Researcher: The target is Peroxin-7 from Saccharomycetales.

Target sequence: MNIDQSVNIESNPNNLNNLKKSSIPLSNSKNESMVNTTTQECIYQVVFSPHTPNNLISVNASSHLHLWDIRSPKPKVMDFVAHGGLEALTCDWNKYRPTVIASAGVDKSIKIWDLRMITNIDGSSANNSIPNPTNQMLGHEFAIRKIIWSPHNGKNILSCSYDMTSRVWDDITDDNANYQSSRRMNSANSCRGIFNNHQEFVLGGDWSLWGNPGWVATTSWDEMVYIWDTNRL

Starting minibinder: MMSEAAQKIMLTAAGYVVPRALELVRENDSPTAEELRRLLERLERAESEREARALADEIEFVLQRLLREIRRAKRQ

Backbone model:
Amino acid sequence: MNIDQSVNIESNPNNLNNLKKSSIPLSNSKNESMVNTTTQECIYQVVFSPHTPNNLISVNASSHLHLWDIRSPKPKVMDFVAHGGLEALTCDWNKYRPTVIASAGVDKSIKIWDLRMITNIDGSSANNSIPNPTNQMLGHEFAIRKIIWSPHNGKNILSCSYDMTSRVWDDITDDNANYQSSRRMNSANSCRGIFNNHQEFVLGGDWSLWGNPGWVATTSWDEMVYIWDTNRL
Amino acid sequence: MMSEAAQKIMLTAAGYVVPRALELVRENDSPTAEELRRLLERLERAESEREARALADEIEFVLQRLLREIRRAKRQ
Repeated sequence: MNIDQSVNIESNPNNLNNLKKSSIPLSNSKNESMVNTTTQECIYQVVFSPHTPNNLISVNASSHLHLWDIRSPKPKVMDFVAHGGLEALTCDWNKYRPTVIASAGVDKSIKIWDLRMITNIDGSSANNSIPNPTNQMLGHEFAIRKIIWSPHNGKNILSCSYDMTSRVWDDITDDNANYQSSRRMNSANSCRGIFNNHQEFVLGGDWSLWGNPGWVATTSWDEMVYIWDTNRL
Repeated sequence: MMSEAAQKIMLTAAGYVVPRALELVRENDSPTAEELRRLLERLERAESEREARALADEIEFVLQRLLREIRRAKRQ
């Protein structure tokens, strides 16, 4: 039988009085067409893993990144502070590197996380944990509203910001053996280009799957949709 | 004179939207700008985070409308 309703991770406090006690872990619900949970915070984005069934990540208003496994009796597998206490607005799972995710938000940074390096944190004890990202990319002048990993190059990220720009970044983090020696250079040299034709906040964007790799579309409060080539900045 | 709830909202993405709104209400004297001005005043006095969040969202929508009106007036 098909599922009639979507999985709902976002919770609304107004509805809490009417919710069943079945809001506990998704893996406990063998026959239900809908499952739910609550985090008690505004959740800005959720993204399913492209690599592992039943895994997803989310980011929320209290700066947390959560990793979920909906088959687990304790579905929140990881929980850590990603952006220094400021809102984490956007996240994405790398399409080529299965353990690599990124997040961004109000602190103006893009942080790259390798889930293998966050092994000392679980969801039950992580409310104050602040792990180190494997890379941090800086340059946006205001909050970052959207990030998207390239579907064609596993090291490229598109970002969209309240600073009215969209930017393309290279995550040049190597294997763990070389990671520490290149961190300062990565921060300084990661931005490959800036698209600044928008006249208001840039809040949406995506990579084209067709044609020559590297084309993107960005959308803004200026009512414009631009389609541009990240290789020609 | 911001309430505690308003101060917390300014630490969110609304902290970039509200200053833009304030800038535009100083420069414009339309009914939409007046509506936006009233919302900004209510946000300052918000008594709860829930109220402040709702006001910030409404400010965002009205600001978008004001920007659209300004752009269309320039086309004439």

Modeller: All structures and binding outcomes here are computed predictions, not experimental measurements.

Researcher: The first step edits the binder with M1G and R20Y. M1 has no stable target contact, while R20 forms a salt bridge with target E200 and rests against F201. What happens?

Modeller: Predicted affinity falls, so the start remains the working design. The variant cannot be placed confidently on the target. Losing the salt bridge is a plausible cause, though the edits aren't separated.

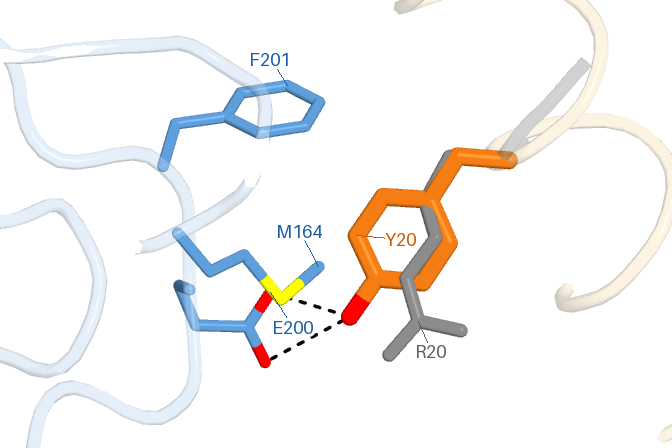
R20Y near target M164, E200 and F201, with the old side chain gray, the new one orange and target residues blue. The close-ups each come from a single predicted structure, whose polar contacts are dashed; only those that persist from model to model count as bonds in the text.

Researcher: Binder Y16 lies against target F142, A143 and Y162. What does Y16A do?

Modeller: It is expected to enhance affinity and is kept. Alanine still touches F142 and Y162, while binder V17 now meets target F201 and binder R20 meets target M164. Removing the ring may let this helix settle closer.

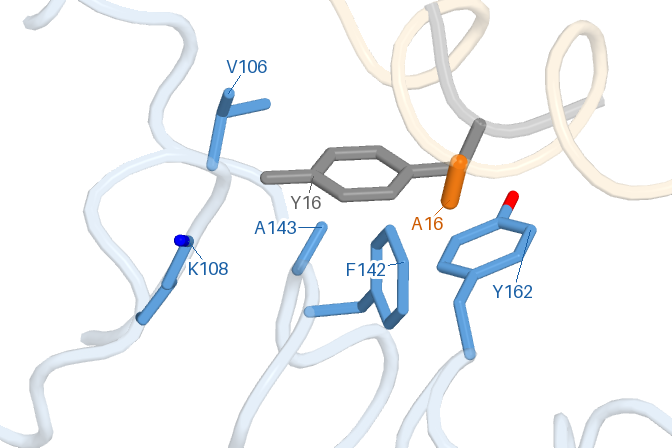
Y16A beside target F142, A143 and Y162.

Researcher: What about L11F with E60V? The original residues touch target L86 and W221, respectively.

Modeller: Predicted affinity falls sharply, and both are dropped. The replacements keep those partners, but binder A13 loses target Y162 and binder A16 loses target F142. Either edit might shift how the binder sits.

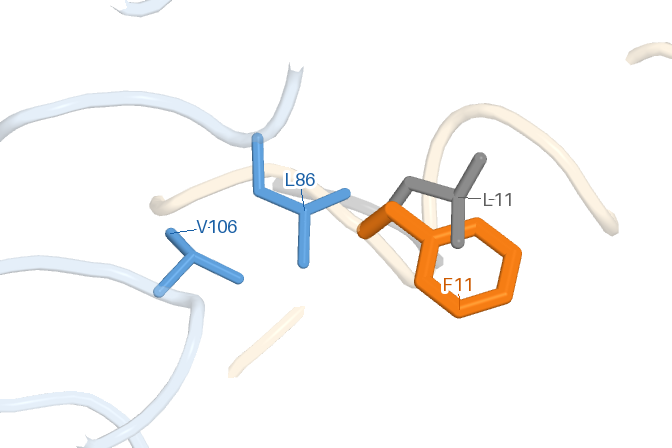
L11F beside target L86 and V106.

Researcher: And L11Q with A16Y? The leucine touches target L86, and the alanine target F142 and Y162.

Modeller: The pair is expected to reduce affinity and is discarded. Glutamine only grazes target L86 and V106. Tyrosine regains target A143, but binder R20 loses target M164, which fits the idea that bulk at position 16 holds the helix away.

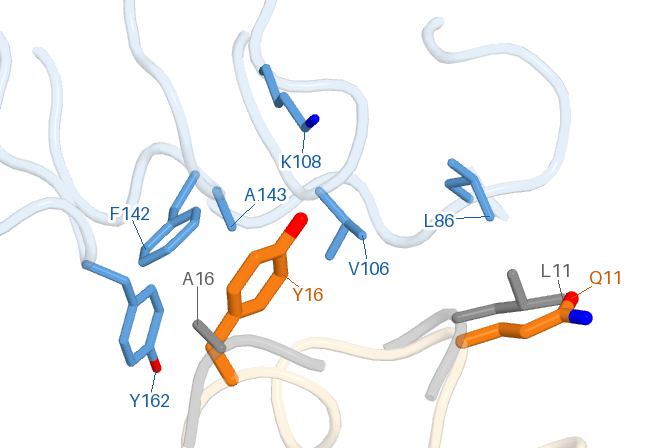
A16Y and L11Q among target L86, V106, F142, A143 and Y162.

Researcher: Next come A13E and Q64R. Binder A13 touches target Y162 and has a backbone hydrogen bond to E87, while binder Q64 leans on target W221.

Modeller: Predicted affinity rises, and both join the working design. Glutamate keeps alanine's contacts and adds a salt bridge to target R145, a hydrogen bond to Y162 and contact with L89. These probably outweigh the like charge of nearby E87. Binder R64 stays on W221 and binder P19 gains target F142, so glutamate may not deserve all the credit.

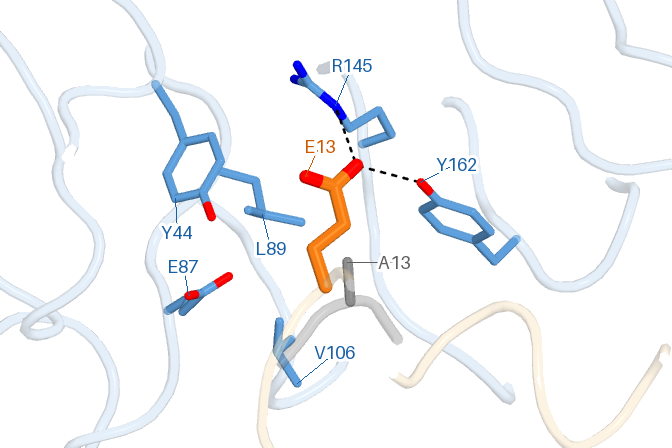
A13E among target E87, L89, R145 and Y162.

Researcher: How do R64W and R71N fare? Binder R64 touches target W221, and binder R71 hydrogen-bonds to that residue's backbone and pairs with target E223.

Modeller: They are expected to reduce affinity greatly, so both arginines stay. Tryptophan still meets W221, but asparagine only brushes target W221, D222 and E223. A short, neutral side chain probably cannot replace arginine at this acidic patch, though tryptophan may also cost something.

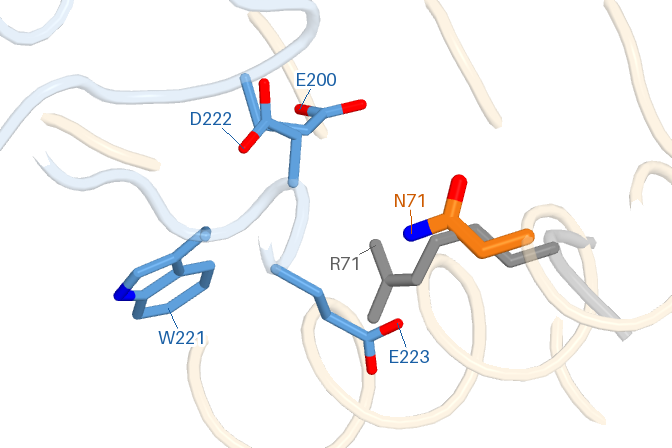
R71N near target W221, D222 and E223.

Researcher: What about M2L, where methionine has no lasting target contact?

Modeller: Predicted affinity is essentially unchanged, and M2 stays. Leucine finds no steady partner either, probably explaining the indifference.

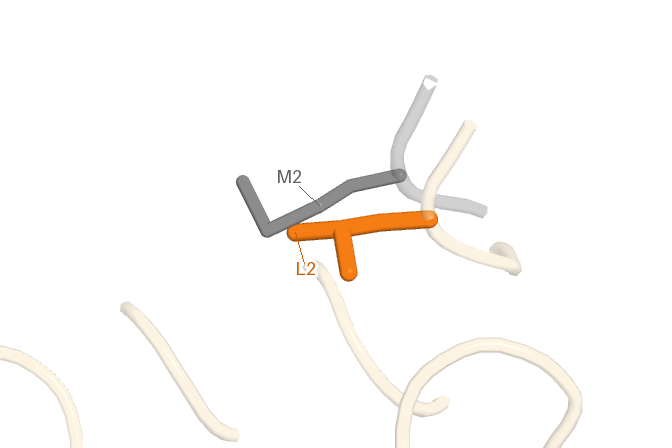
M2L, with no target residue near enough to draw.

Researcher: Binder T12 touches target E87, and binder P19 touches target F142. What follows from T12I and P19N?

Modeller: Predicted affinity holds about level, so neither is adopted. Both replacements keep those partners, while binder L11 loses target L86. These positions may be tolerant, unless opposing effects cancel.

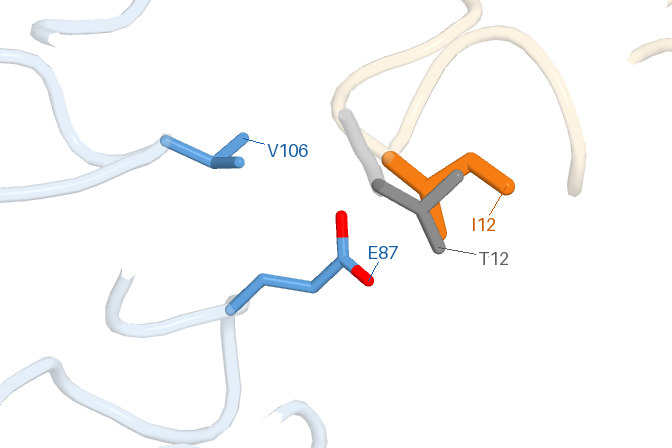
T12I beside target E87 and V106.

Researcher: And V17Q with L67N? The valine sits against target F201, the leucine against target E200.

Modeller: Predicted affinity falls, leaving the working design as it is. Both contacts persist, and glutamine also reaches target Y162, so the contacts alone don't explain it. Partly burying polar amides in place of hydrophobic groups may be costly.

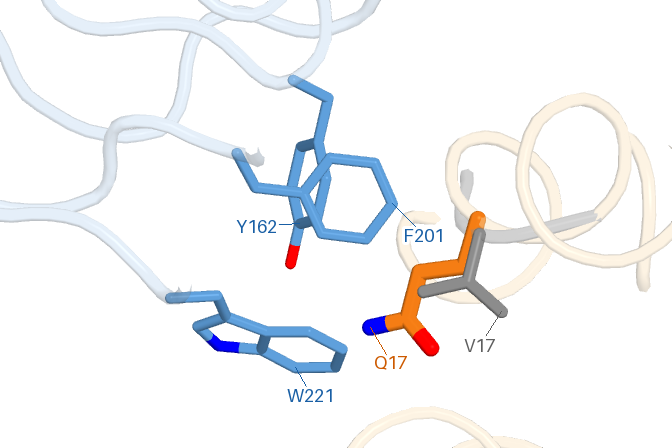
V17Q among target Y162, F201 and W221.

Researcher: The next step pairs P19M with L24K. The proline touches target F142, and the leucine has no regular target partner.

Modeller: Together they are expected to enhance affinity, and both are carried forward. Methionine stays against F142, and lysine skims target E200. Binder R20 gains a hydrogen bond to the backbone of target Q199, while binder L11 slips from target L86. Replacing proline may regularize the helix, and lysine may complement the nearby negative charge, but neither effect is isolated.

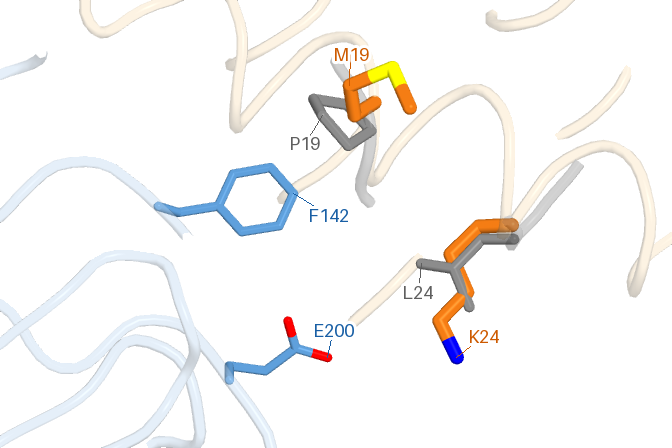
P19M and L24K with target F142 and E200.

Researcher: What of E13Q with L67F? Binder E13 engages target E87, L89, R145 and Y162, and binder L67 now touches target E200 and W221.

Modeller: Predicted affinity falls, and neither is kept. Phenylalanine retains leucine's partners. Glutamine preserves the hydrogen bonds and removes the like charge beside E87, but loses the R145 salt bridge. That suggests the charge is worth having, although the added ring could contribute to the decline.

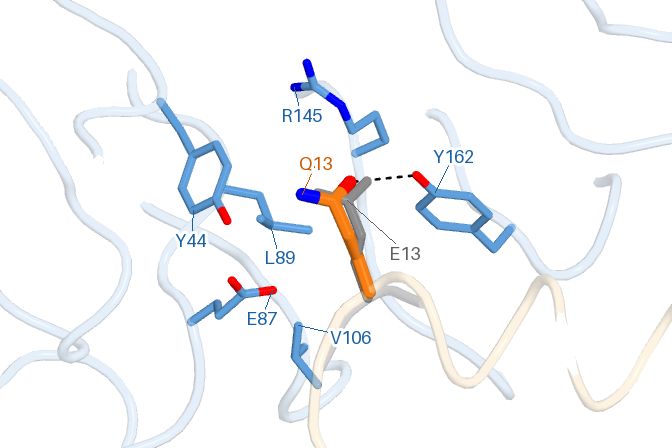
E13Q among target E87, L89, R145 and Y162.

Researcher: Suppose E13A comes with R20Y. The glutamate has those same partners, and the arginine engages target M164, Q199, E200 and F201.

Modeller: Predicted affinity falls steeply, so both are rejected. Alanine loses the salt bridge to target R145 and the hydrogen bond to Y162. Tyrosine touches M164 and F201 and hydrogen-bonds to E200, but lacks arginine's salt bridge and its bond to Q199. Losing charge pairing at both sites is the likely cause.

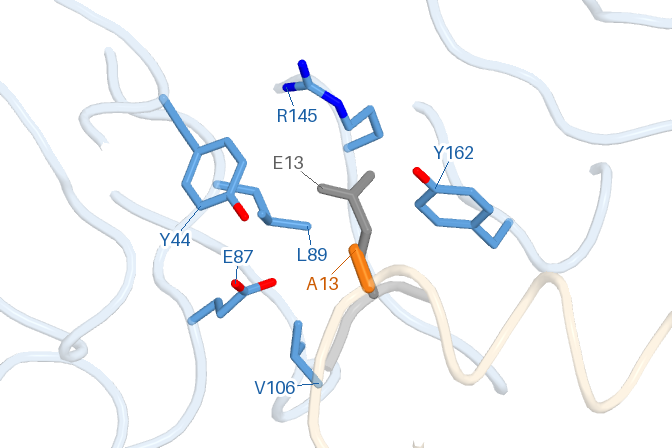
E13A near target E87, L89, R145 and Y162.

Researcher: And R20F alone, starting from those same arginine contacts?

Modeller: It is expected to reduce affinity by a wide margin, so R20 stays. Phenylalanine keeps target M164 and F201 but loses the bonds to Q199 and E200. Binder R71 picks up a salt bridge to E200, apparently without compensating. This single edit suggests that position 20 needs more than hydrophobic contact.

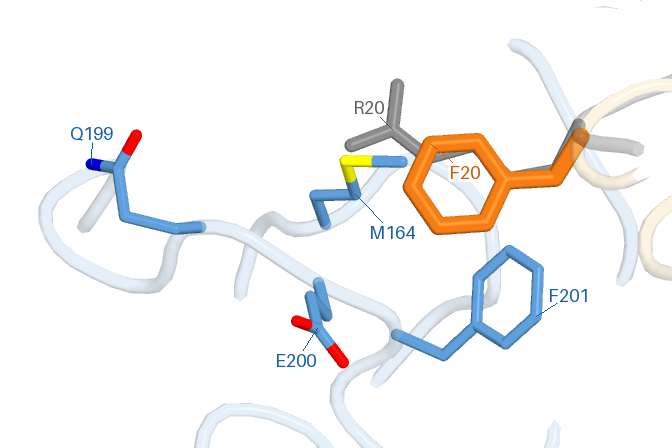
R20F among target M164, Q199, E200 and F201.

Researcher: How about L11Q with R71Y? Binder L11 now only grazes target L86 and V106. Binder R71 bonds to the backbone of target W221, touches D222 and pairs with E223.

Modeller: Predicted affinity falls, and the pair is set aside. Glutamine is as peripheral as leucine. Tyrosine meets target E200 and D222 but forms neither of arginine's bonds, and binder V17 and L63 lose W221. The loss of arginine is the likelier cause.

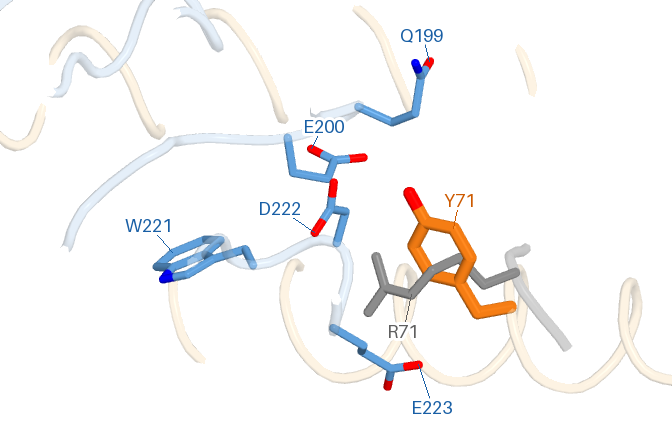
R71Y near target E200, W221, D222 and E223.

Researcher: What do V17S and R64Y do? Both original residues touch target W221, and the valine also meets F201.

Modeller: They are expected to reduce affinity and are not retained. Tyrosine keeps W221 and adds a hydrogen bond to target E223, but serine hardly reaches either aromatic ring. Binder A16 also trades target F142 for F201. As with V17Q, losing a hydrophobic side chain may be responsible, though neither step isolates it.

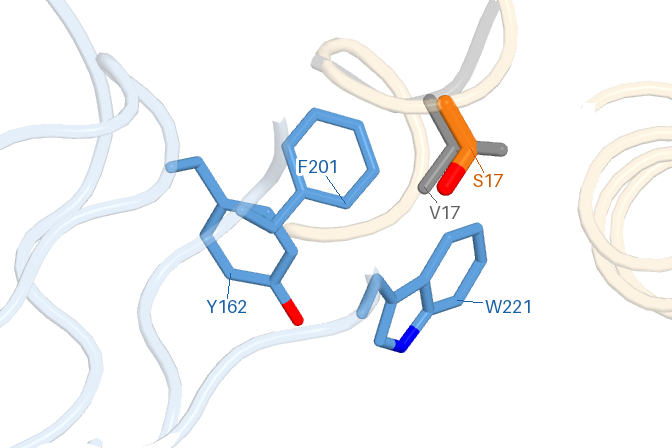
V17S beside target Y162, F201 and W221.

Researcher: And E41R, where the glutamate has no consistent target contact?

Modeller: Predicted affinity stays about the same, and E41 remains. Arginine makes no stable contact either, so the charge reversal probably lies too far away to matter.

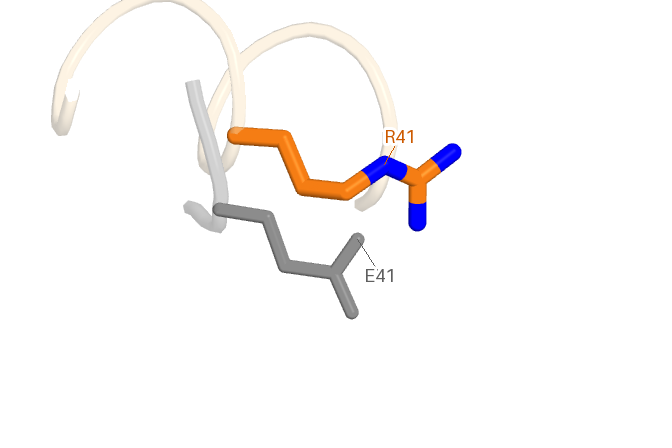
E41R, with no target residue within drawing range.

Researcher: Which design comes out best overall?

Modeller: The one carrying A13E, Y16A, P19M, L24K and Q64R. Its predicted affinity is far above the start's, and its interface is modelled with confidence.

Final sequence: MMSEAAQKIMLTEAGAVVMRALEKVRENDSPTAEELRRLLERLERAESEREARALADEIEFVLRRLLREIRRAKRQ

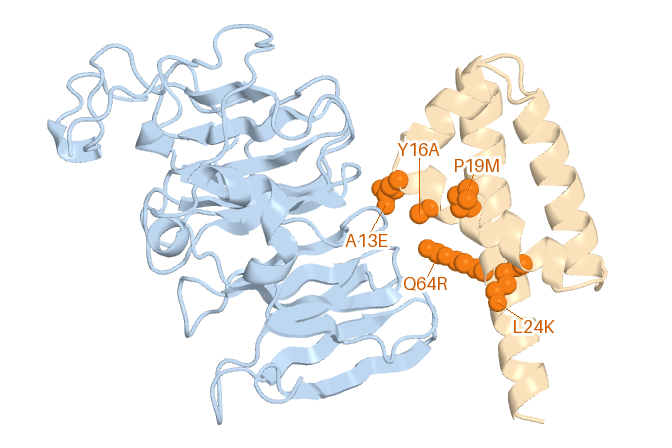
The final complex, with the target pale blue, the binder pale orange and side chains that differ from the start as orange spheres.

Researcher: So what does this target want from a binder?

Modeller: The predictions favor charge pairs around an aromatic surface. Glutamate at binder position 13 pairs with target R145. Arginine at 20, the best-supported requirement, pairs with target E200 and reaches the Q199 backbone. Arginine at 71 engages target E223 and the W221 backbone, with the unedited binder R75 also pairing with E223.

Against target F142, Y162 and F201, they favor a small residue at binder position 16 and probably a hydrophobic one at 17. Methionine at 19 and lysine at 24 are favored as a pair. Binder E60, L63, R64 and L67 cover target W221, though their individual preferences are unresolved.

The predictions argue against aromatic replacements at binder positions 16, 20 and 71, neutralizing 13, and polar residues at 17, with much of that evidence coming from paired edits. Edits away from the interface, at 2 and 41, make little predicted difference.